Interviewer: How does a binder grip a largely helical surface where oily side chains sit among threonine, glutamine and exposed backbone? That is the problem posed by this HTH araC/xylS-type domain-containing protein from Nostocales.

The target is: MDDWTWQSFVTEQIGEILALAPYLMHPPQKENIAQKIEQCILLFSRGSAKAFADLMYLSPSVPLDWRHGRALPVLNLLLRVCYRLSIPLLDFLTGNITIKQLQPLKDLPICQQYRKTNRPFDISQVQKLLETALLAEPPLSVRQVAKNIKYDITDLYRHFPDLCHKITARYKLYKKSNSI

The starting 73-residue minibinder is: PRESLKAYIVLAKQLLREMPDLPEGVKRYLIANIEIAEDDDLTDEEIQERVDREYREFRRWLREENRKHGLNQ

Structure prediction before any mutation:
């Protein structure tokens, strides 16, 4: 999906909502959003939050949190659900989902895939990636390394505190020697 | 009408923060609705009329942009 197709979709959804807003009686309600997410899980994934997460390229915990009301979808993720399922955002926010006929699922771009929190955490693989980062030129911070290898920085510090401290120490020394 | 519009412009403000690369015609439309919602001197009828006018102008702009990108409906 190109940038204009996504931007056009987002634009049309928000535009419709703002045009109708003066005539709507109620703001969006947290309970309605969770209820509609549950309806989508039932209809498109037979009630399986894991299957729904796979359908949306999300970790399994994300739809579970939405279903149980522990978190609301952020706007970007909600728009991805609306796009994938061909459901207007307005229907989500007003609670008036009427799915008369299932539409073919629209492709989500791979660059919009949610962070893979269910990615297998291979201790040996991640350790090798961090040991390689200690040799990087120029030196990188742990934040930059985590971004490059696509792991959560908190998980890196939790599993490899000594390696992360070595990476940080090398980076700080490099920054100091390049400063006047 | 004012209170409902104020509730929904939260989404417009969030979109401006999260997608700074939106086309200028989109940003103008979002900002126009924020300004309407925040103008405490407007009557309910004036709010509805100005929102409707802004949407018509926005739809005209969007249709032309879709045509330029080959997205005709």

Designer: Every structure and binding outcome here is computed rather than measured.

Interviewer: The binder's loop residue Met19 touches target Val10. Is Met19→Arg harmful or helpful?

Designer: Neither, the predictions suggest. Arginine trades that contact for a hydrogen bond to target Gln7. The starting design remains the incumbent, the best so far, on which each mutant is built.

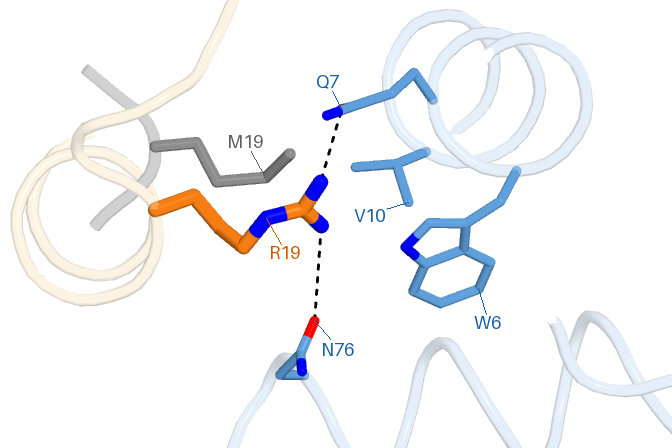
Met19→Arg, old side chain gray and new orange, with target Trp6, Gln7, Val10 and Asn76 in blue. In every panel, a dashed line is a polar contact in that particular model; only those that persist from model to model count as bonds in the text.

Interviewer: Pro1 meets target Pro22, and Tyr55 in helix 3 covers target Gly15 and Ala19. What's the likely effect of Pro1→Val with Tyr55→Leu?

Designer: A predicted loss in binding. Valine keeps its contact, but leucine misses Gly15. A broad ring may cover glycine better, though neither swap is isolated.

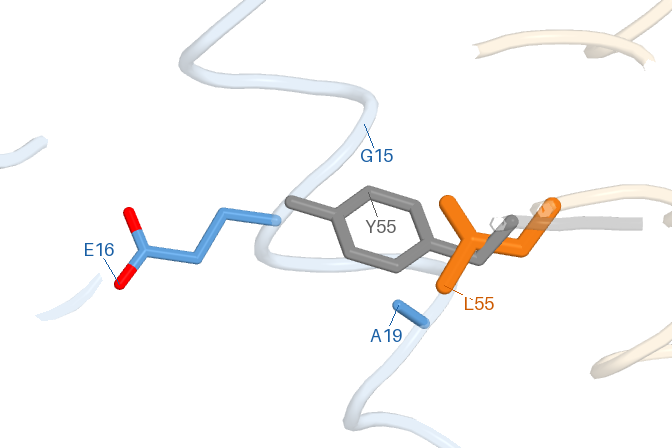
Tyr55→Leu beside target Gly15, Glu16 and Ala19.

Interviewer: Ser4 in helix 1 hydrogen-bonds to the target backbone at Ala21 and Leu24. Is Ser4→Ile, with Met19→Gly beside target Val10, harmful or helpful to the complex?

Designer: Roughly neutral, as modelled. Isoleucine lies against target Ala21 and Leu24 through Pro27, while glycine has no lasting contact. New packing may offset the losses.

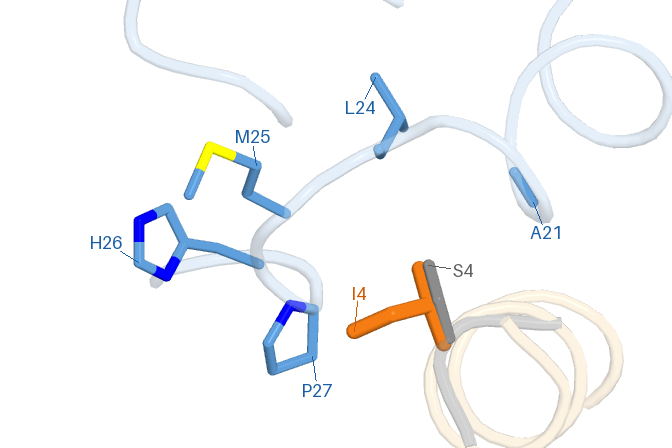
Ser4→Ile near target Ala21 and Leu24 through Pro27, with the old binder overlaid on the new pose.

Interviewer: Tyr29 in helix 2 touches target Leu18 and bonds to Gly15's backbone; Glu65 in helix 3 meets target Trp4. How does binding shift, if at all, with Tyr29→Ser and Glu65→Pro?

Designer: Predicted binding shifts sharply downward. Neither new residue holds the target. Serine is probably too short, and proline may disrupt its helix; either could be responsible.

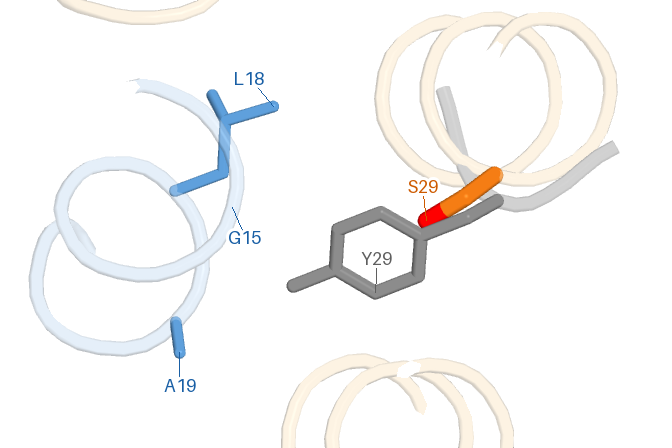
Tyr29→Ser beside target Gly15, Leu18 and Ala19.

Interviewer: Tyr8 spans target Ile17, Ala21, Leu24, Pro27 and Pro28 and bonds to His26's backbone; Asp52 bonds to target Tyr23. Is Tyr8→Val with Asp52→Met harmful or helpful?

Designer: Neither, by prediction. Both hydrogen bonds go, but valine retains much of the nonpolar packing. A new salt bridge from binder Arg59 to target Glu12 may compensate.

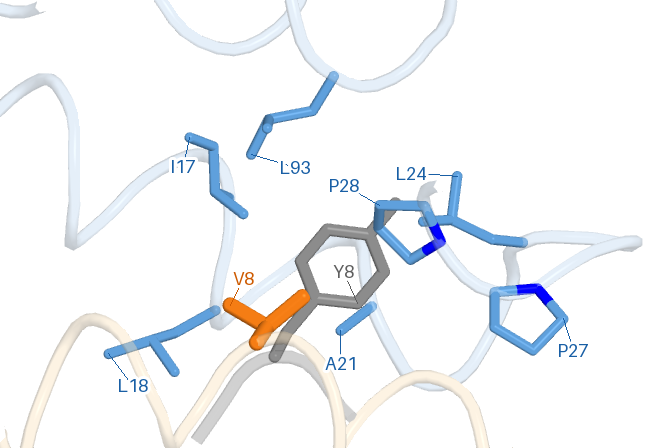
Tyr8→Val among target Ile17, Leu18, Ala21, Leu24, Pro27 and Pro28.

Interviewer: Leu5 in helix 1 only grazes target Leu18, Ala21 and Pro22. What's the likely effect of Leu5→Gln?

Designer: A predicted gain, making this the incumbent. Glutamine settles against Ala21 and Pro22, and binder Pro1 moves onto target Leu24 and Met25. Perhaps this edge suits a side chain that packs while its polar tip stays in water.

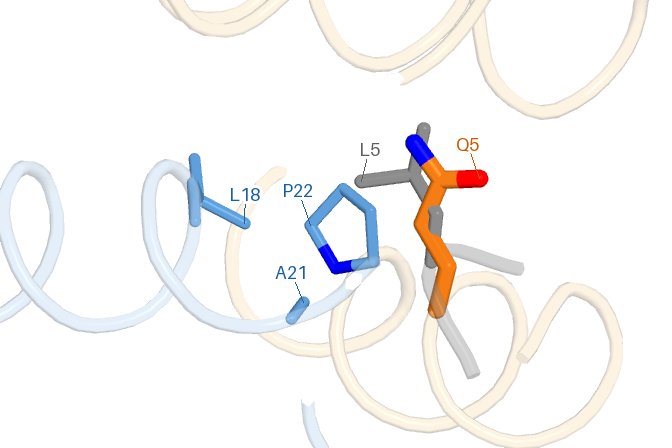
Leu5→Gln beside target Leu18, Ala21 and Pro22.

Interviewer: Met19 still touches target Val10. In this background, does Met19→Arg harm or help the complex?

Designer: It's computed as roughly neutral and isn't kept. Arginine now bonds to target Asn76, apparently an even trade for the lost packing.

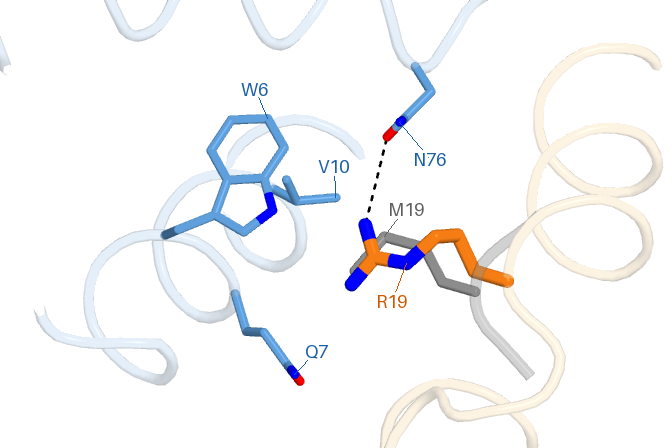
Met19→Arg near target Trp6, Gln7, Val10 and Asn76.

Interviewer: Gln48 in helix 3 leans on target Tyr23. Can you tell me how binding shifts with Gln48→Ile?

Designer: It isn't predicted to shift. Isoleucine touches the same tyrosine, so the amide seems dispensable.

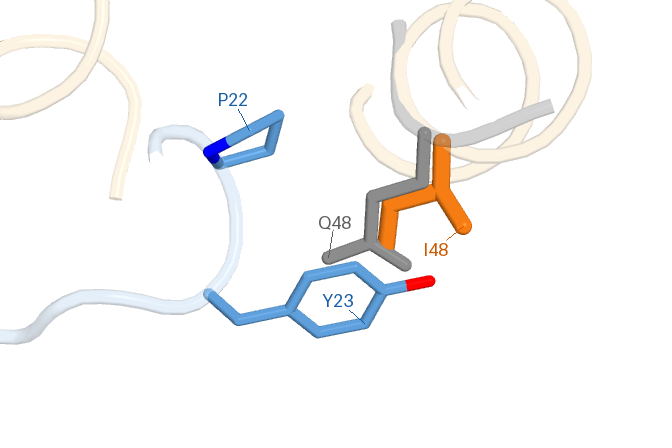
Gln48→Ile beside target Pro22 and Tyr23.

Interviewer: Val26 in helix 2 rests against target Thr11. Is Val26→Thr harmful or helpful?

Designer: Helpful, the predictions suggest, and it's carried forward. Threonine keeps the packing and adds a hydrogen bond to Thr11. A hydroxyl within valine's shape may suit this spot, though neighbouring contacts could also contribute: binder Pro23 reaches target Gln7, and binder Leu30 reaches target Ile14.

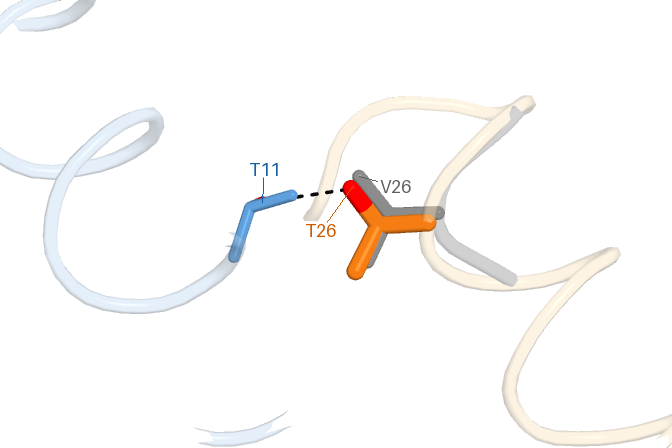
Val26→Thr beside target Thr11, with the old binder overlaid on the new pose.

Interviewer: Leu15 in helix 1 contacts target Val10, Ile14 and Leu75. What's the likely effect of Leu15→Trp?

Designer: No real change is expected. Tryptophan gains target Ile17 and Leu89 but leaves Val10, so the bulk seems tolerated without benefit.

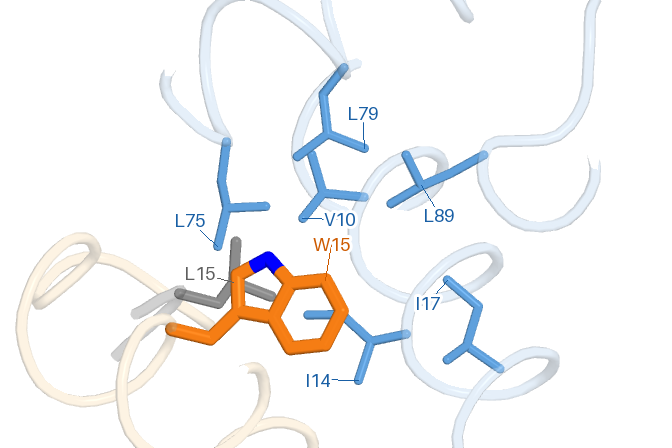
Leu15→Trp among target Val10, Ile14, Ile17, Leu75 and Leu89.

Interviewer: The binder's loop residue Pro23 touches target Trp4 and Gln7. Is Pro23→Ala harmful or helpful to the complex?

Designer: Neither, as modelled. Alanine keeps Trp4 and bonds to Gln7 through its own backbone, perhaps making up for the missing ring.

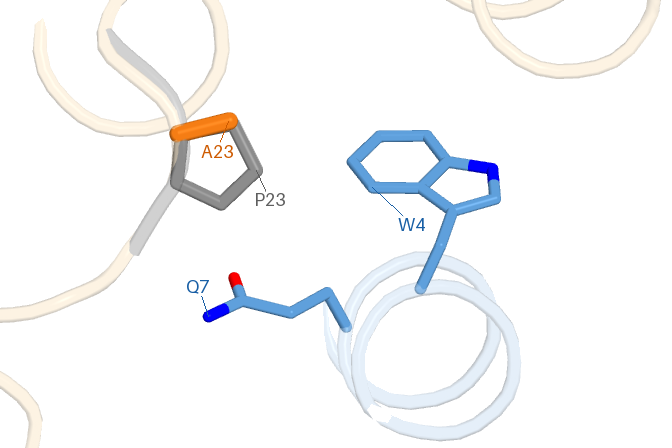
Pro23→Ala near target Trp4 and Gln7, with the old binder overlaid on the new pose.

Interviewer: Met19 now touches target Trp6 and Val10, and Leu30 in helix 2 meets target Ile14. How does binding shift with Met19→Arg plus Leu30→Val?

Designer: Upward, by prediction, and both join the incumbent. Arginine lies against Trp6 and bonds to both target Gln7 and Asn76, while valine touches target Ile14 and Leu18. Arginine alone is neutral in earlier backgrounds, so the smaller valine may let it seat better, but the credit belongs to the pair.

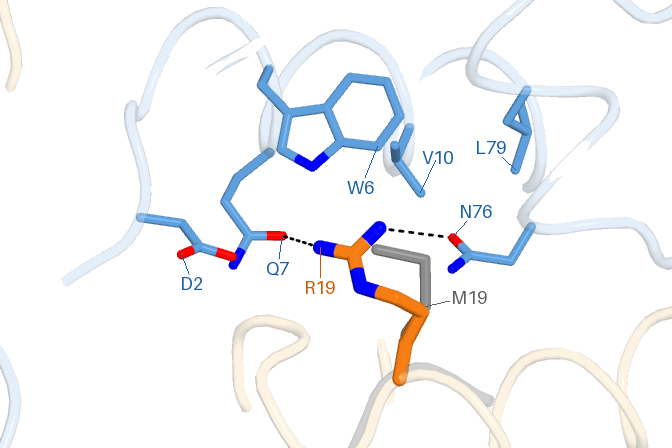
Met19→Arg among target Trp6, Gln7, Val10, Asn76 and Leu79.

Interviewer: Thr26 touches and hydrogen-bonds to target Thr11. Is Thr26→His harmful or helpful?

Designer: Very harmful, the predictions suggest. Histidine contacts target Trp4, Gln7 and Thr11 without that bond, and binder Leu15 loses target Asn76 and Leu79. The polar ring may unsettle the surrounding fit.

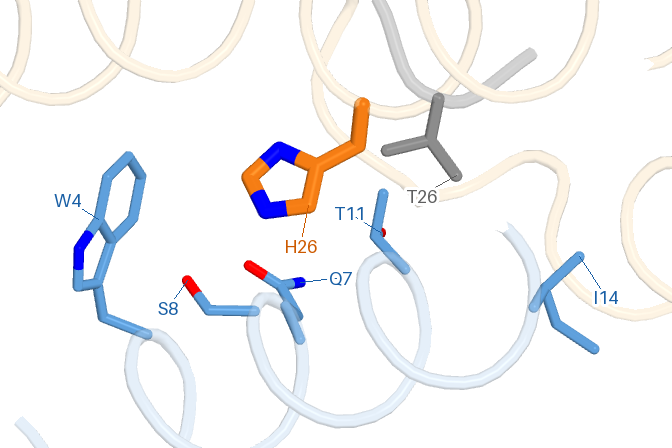
Thr26→His near target Trp4, Gln7, Thr11 and Ile14.

Interviewer: Tyr55 covers target Gly15 and Ala19. What's the likely effect of Tyr55→Phe?

Designer: No real change in computed binding. Both contacts survive, although binder Arg59 loses its salt bridge to target Glu12. The ring seems to matter more than the hydroxyl.

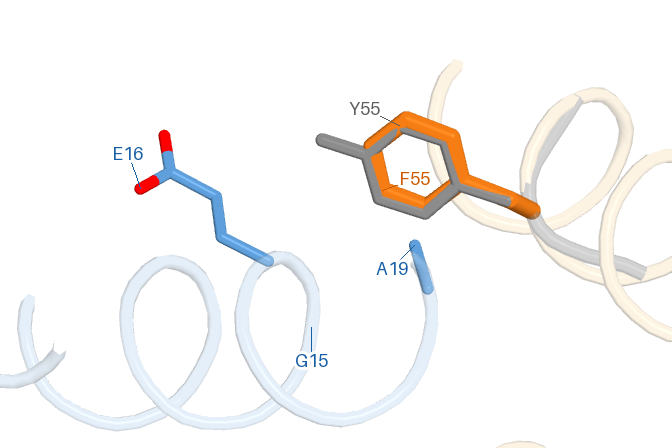
Tyr55→Phe beside target Gly15, Glu16 and Ala19.

Interviewer: Back at Thr26, opposite target Thr11, does Thr26→Leu harm or help the complex?

Designer: It's predicted to be roughly neutral, so threonine stays. Leucine touches target Thr11 and Ile14, and that extra nonpolar contact may replace the hydrogen bond.

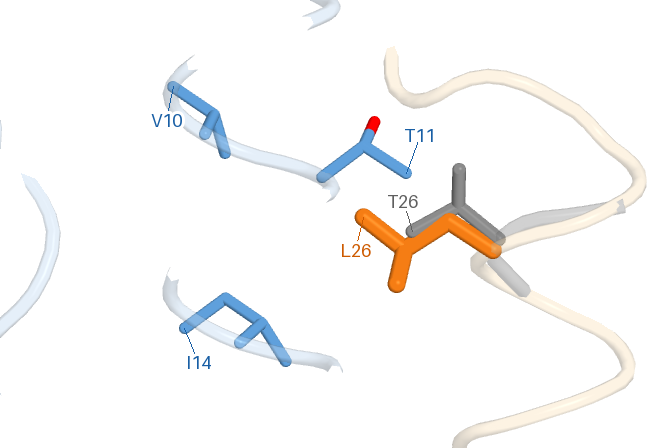
Thr26→Leu near target Val10, Thr11 and Ile14.

Interviewer: And how does binding shift, if at all, with Thr26→Asn at that same contact?

Designer: Steeply downward, as computed. Asparagine bonds to target Thr11 and Gln7's backbone, yet binder Leu15 again loses target Asn76 and Leu79. Hydrogen bonding alone can't explain this position; shape and the cost of burying polar atoms probably matter too.

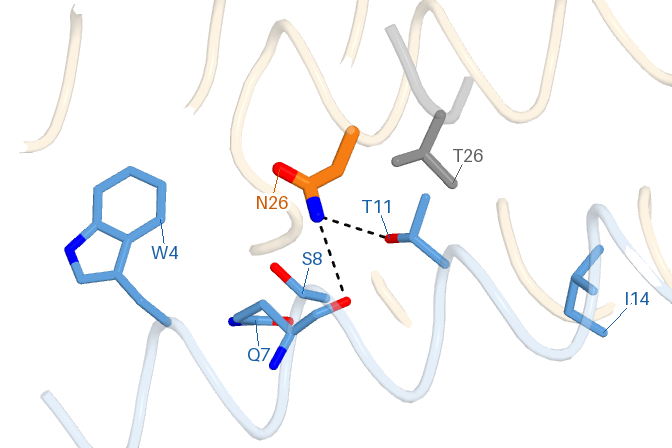
Thr26→Asn near target Trp4, Gln7, Thr11 and Ile14.

Interviewer: Ser4 now bonds to the target backbone at Leu24 and His26, and Val30 touches target Ile14 and Leu18. Is Ser4→Gly with Val30→Leu harmful or helpful?

Designer: Harmful, by prediction. Glycine gives up both bonds and leucine misses Leu18. Either loss might explain it, as might glycine loosening helix 1.

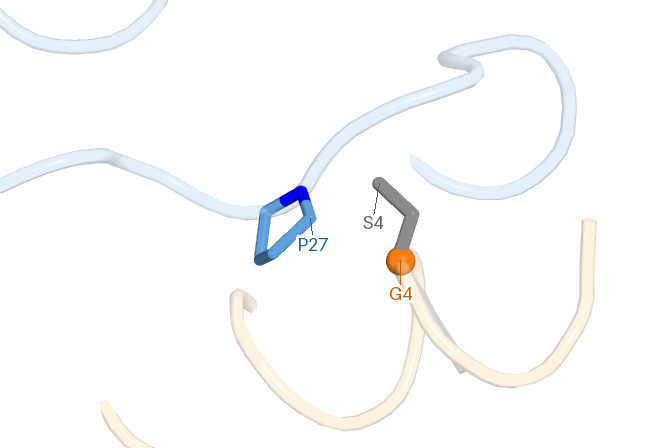
Ser4→Gly near target Pro27, with the old binder overlaid on the new pose.

Interviewer: Gln5 lies against target Ala21 and Pro22, and Thr26 bonds to target Thr11. What's the likely effect of Gln5→Leu with Thr26→Leu?

Designer: A predicted loss. Leu5 keeps only Ala21, while Leu26 touches target Thr11 and Ile14. Since Thr26→Leu alone is neutral, losing glutamine is the likelier cause.

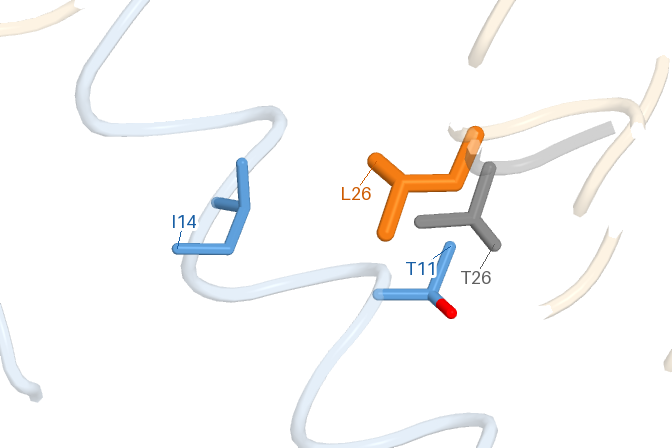
Thr26→Leu beside target Thr11 and Ile14.

Interviewer: Which design comes out best overall?

Designer: The one carrying Leu5→Gln, Met19→Arg, Val26→Thr and Leu30→Val. It's predicted to bind far better than the start, with a confidently modelled interface.

Its sequence is: PRESQKAYIVLAKQLLRERPDLPEGTKRYVIANIEIAEDDDLTDEEIQERVDREYREFRRWLREENRKHGLNQ

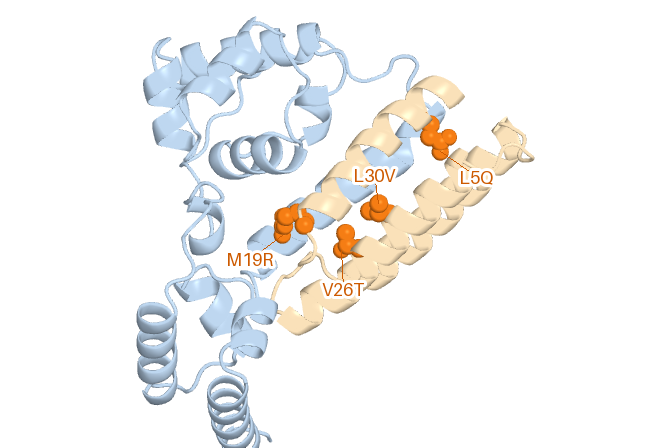
The final complex, target pale blue and binder pale orange, with side chains that differ from the start as orange spheres.

Interviewer: So what does this target want from a binder?

Designer: The predictions favor nonpolar cover over target Ile14, Gly15, Leu18 and Ala19, supplied by binder Leu15, Tyr29, Val30 and an aromatic ring at 55. Around that patch they favor polar binder residues: Gln5 against target Ala21 and Pro22, Ser4 bonding to target backbone, and, in company with Val30, Arg19 bridging target Gln7 and Asn76.

Opposite target Thr11, they favor threonine or leucine at binder position 26 and strongly disfavor histidine and asparagine. With less certainty, because those swaps come in pairs, they argue against shrinking the binder's Tyr29, removing its ring at 55, or putting glycine at 4 or proline at 65.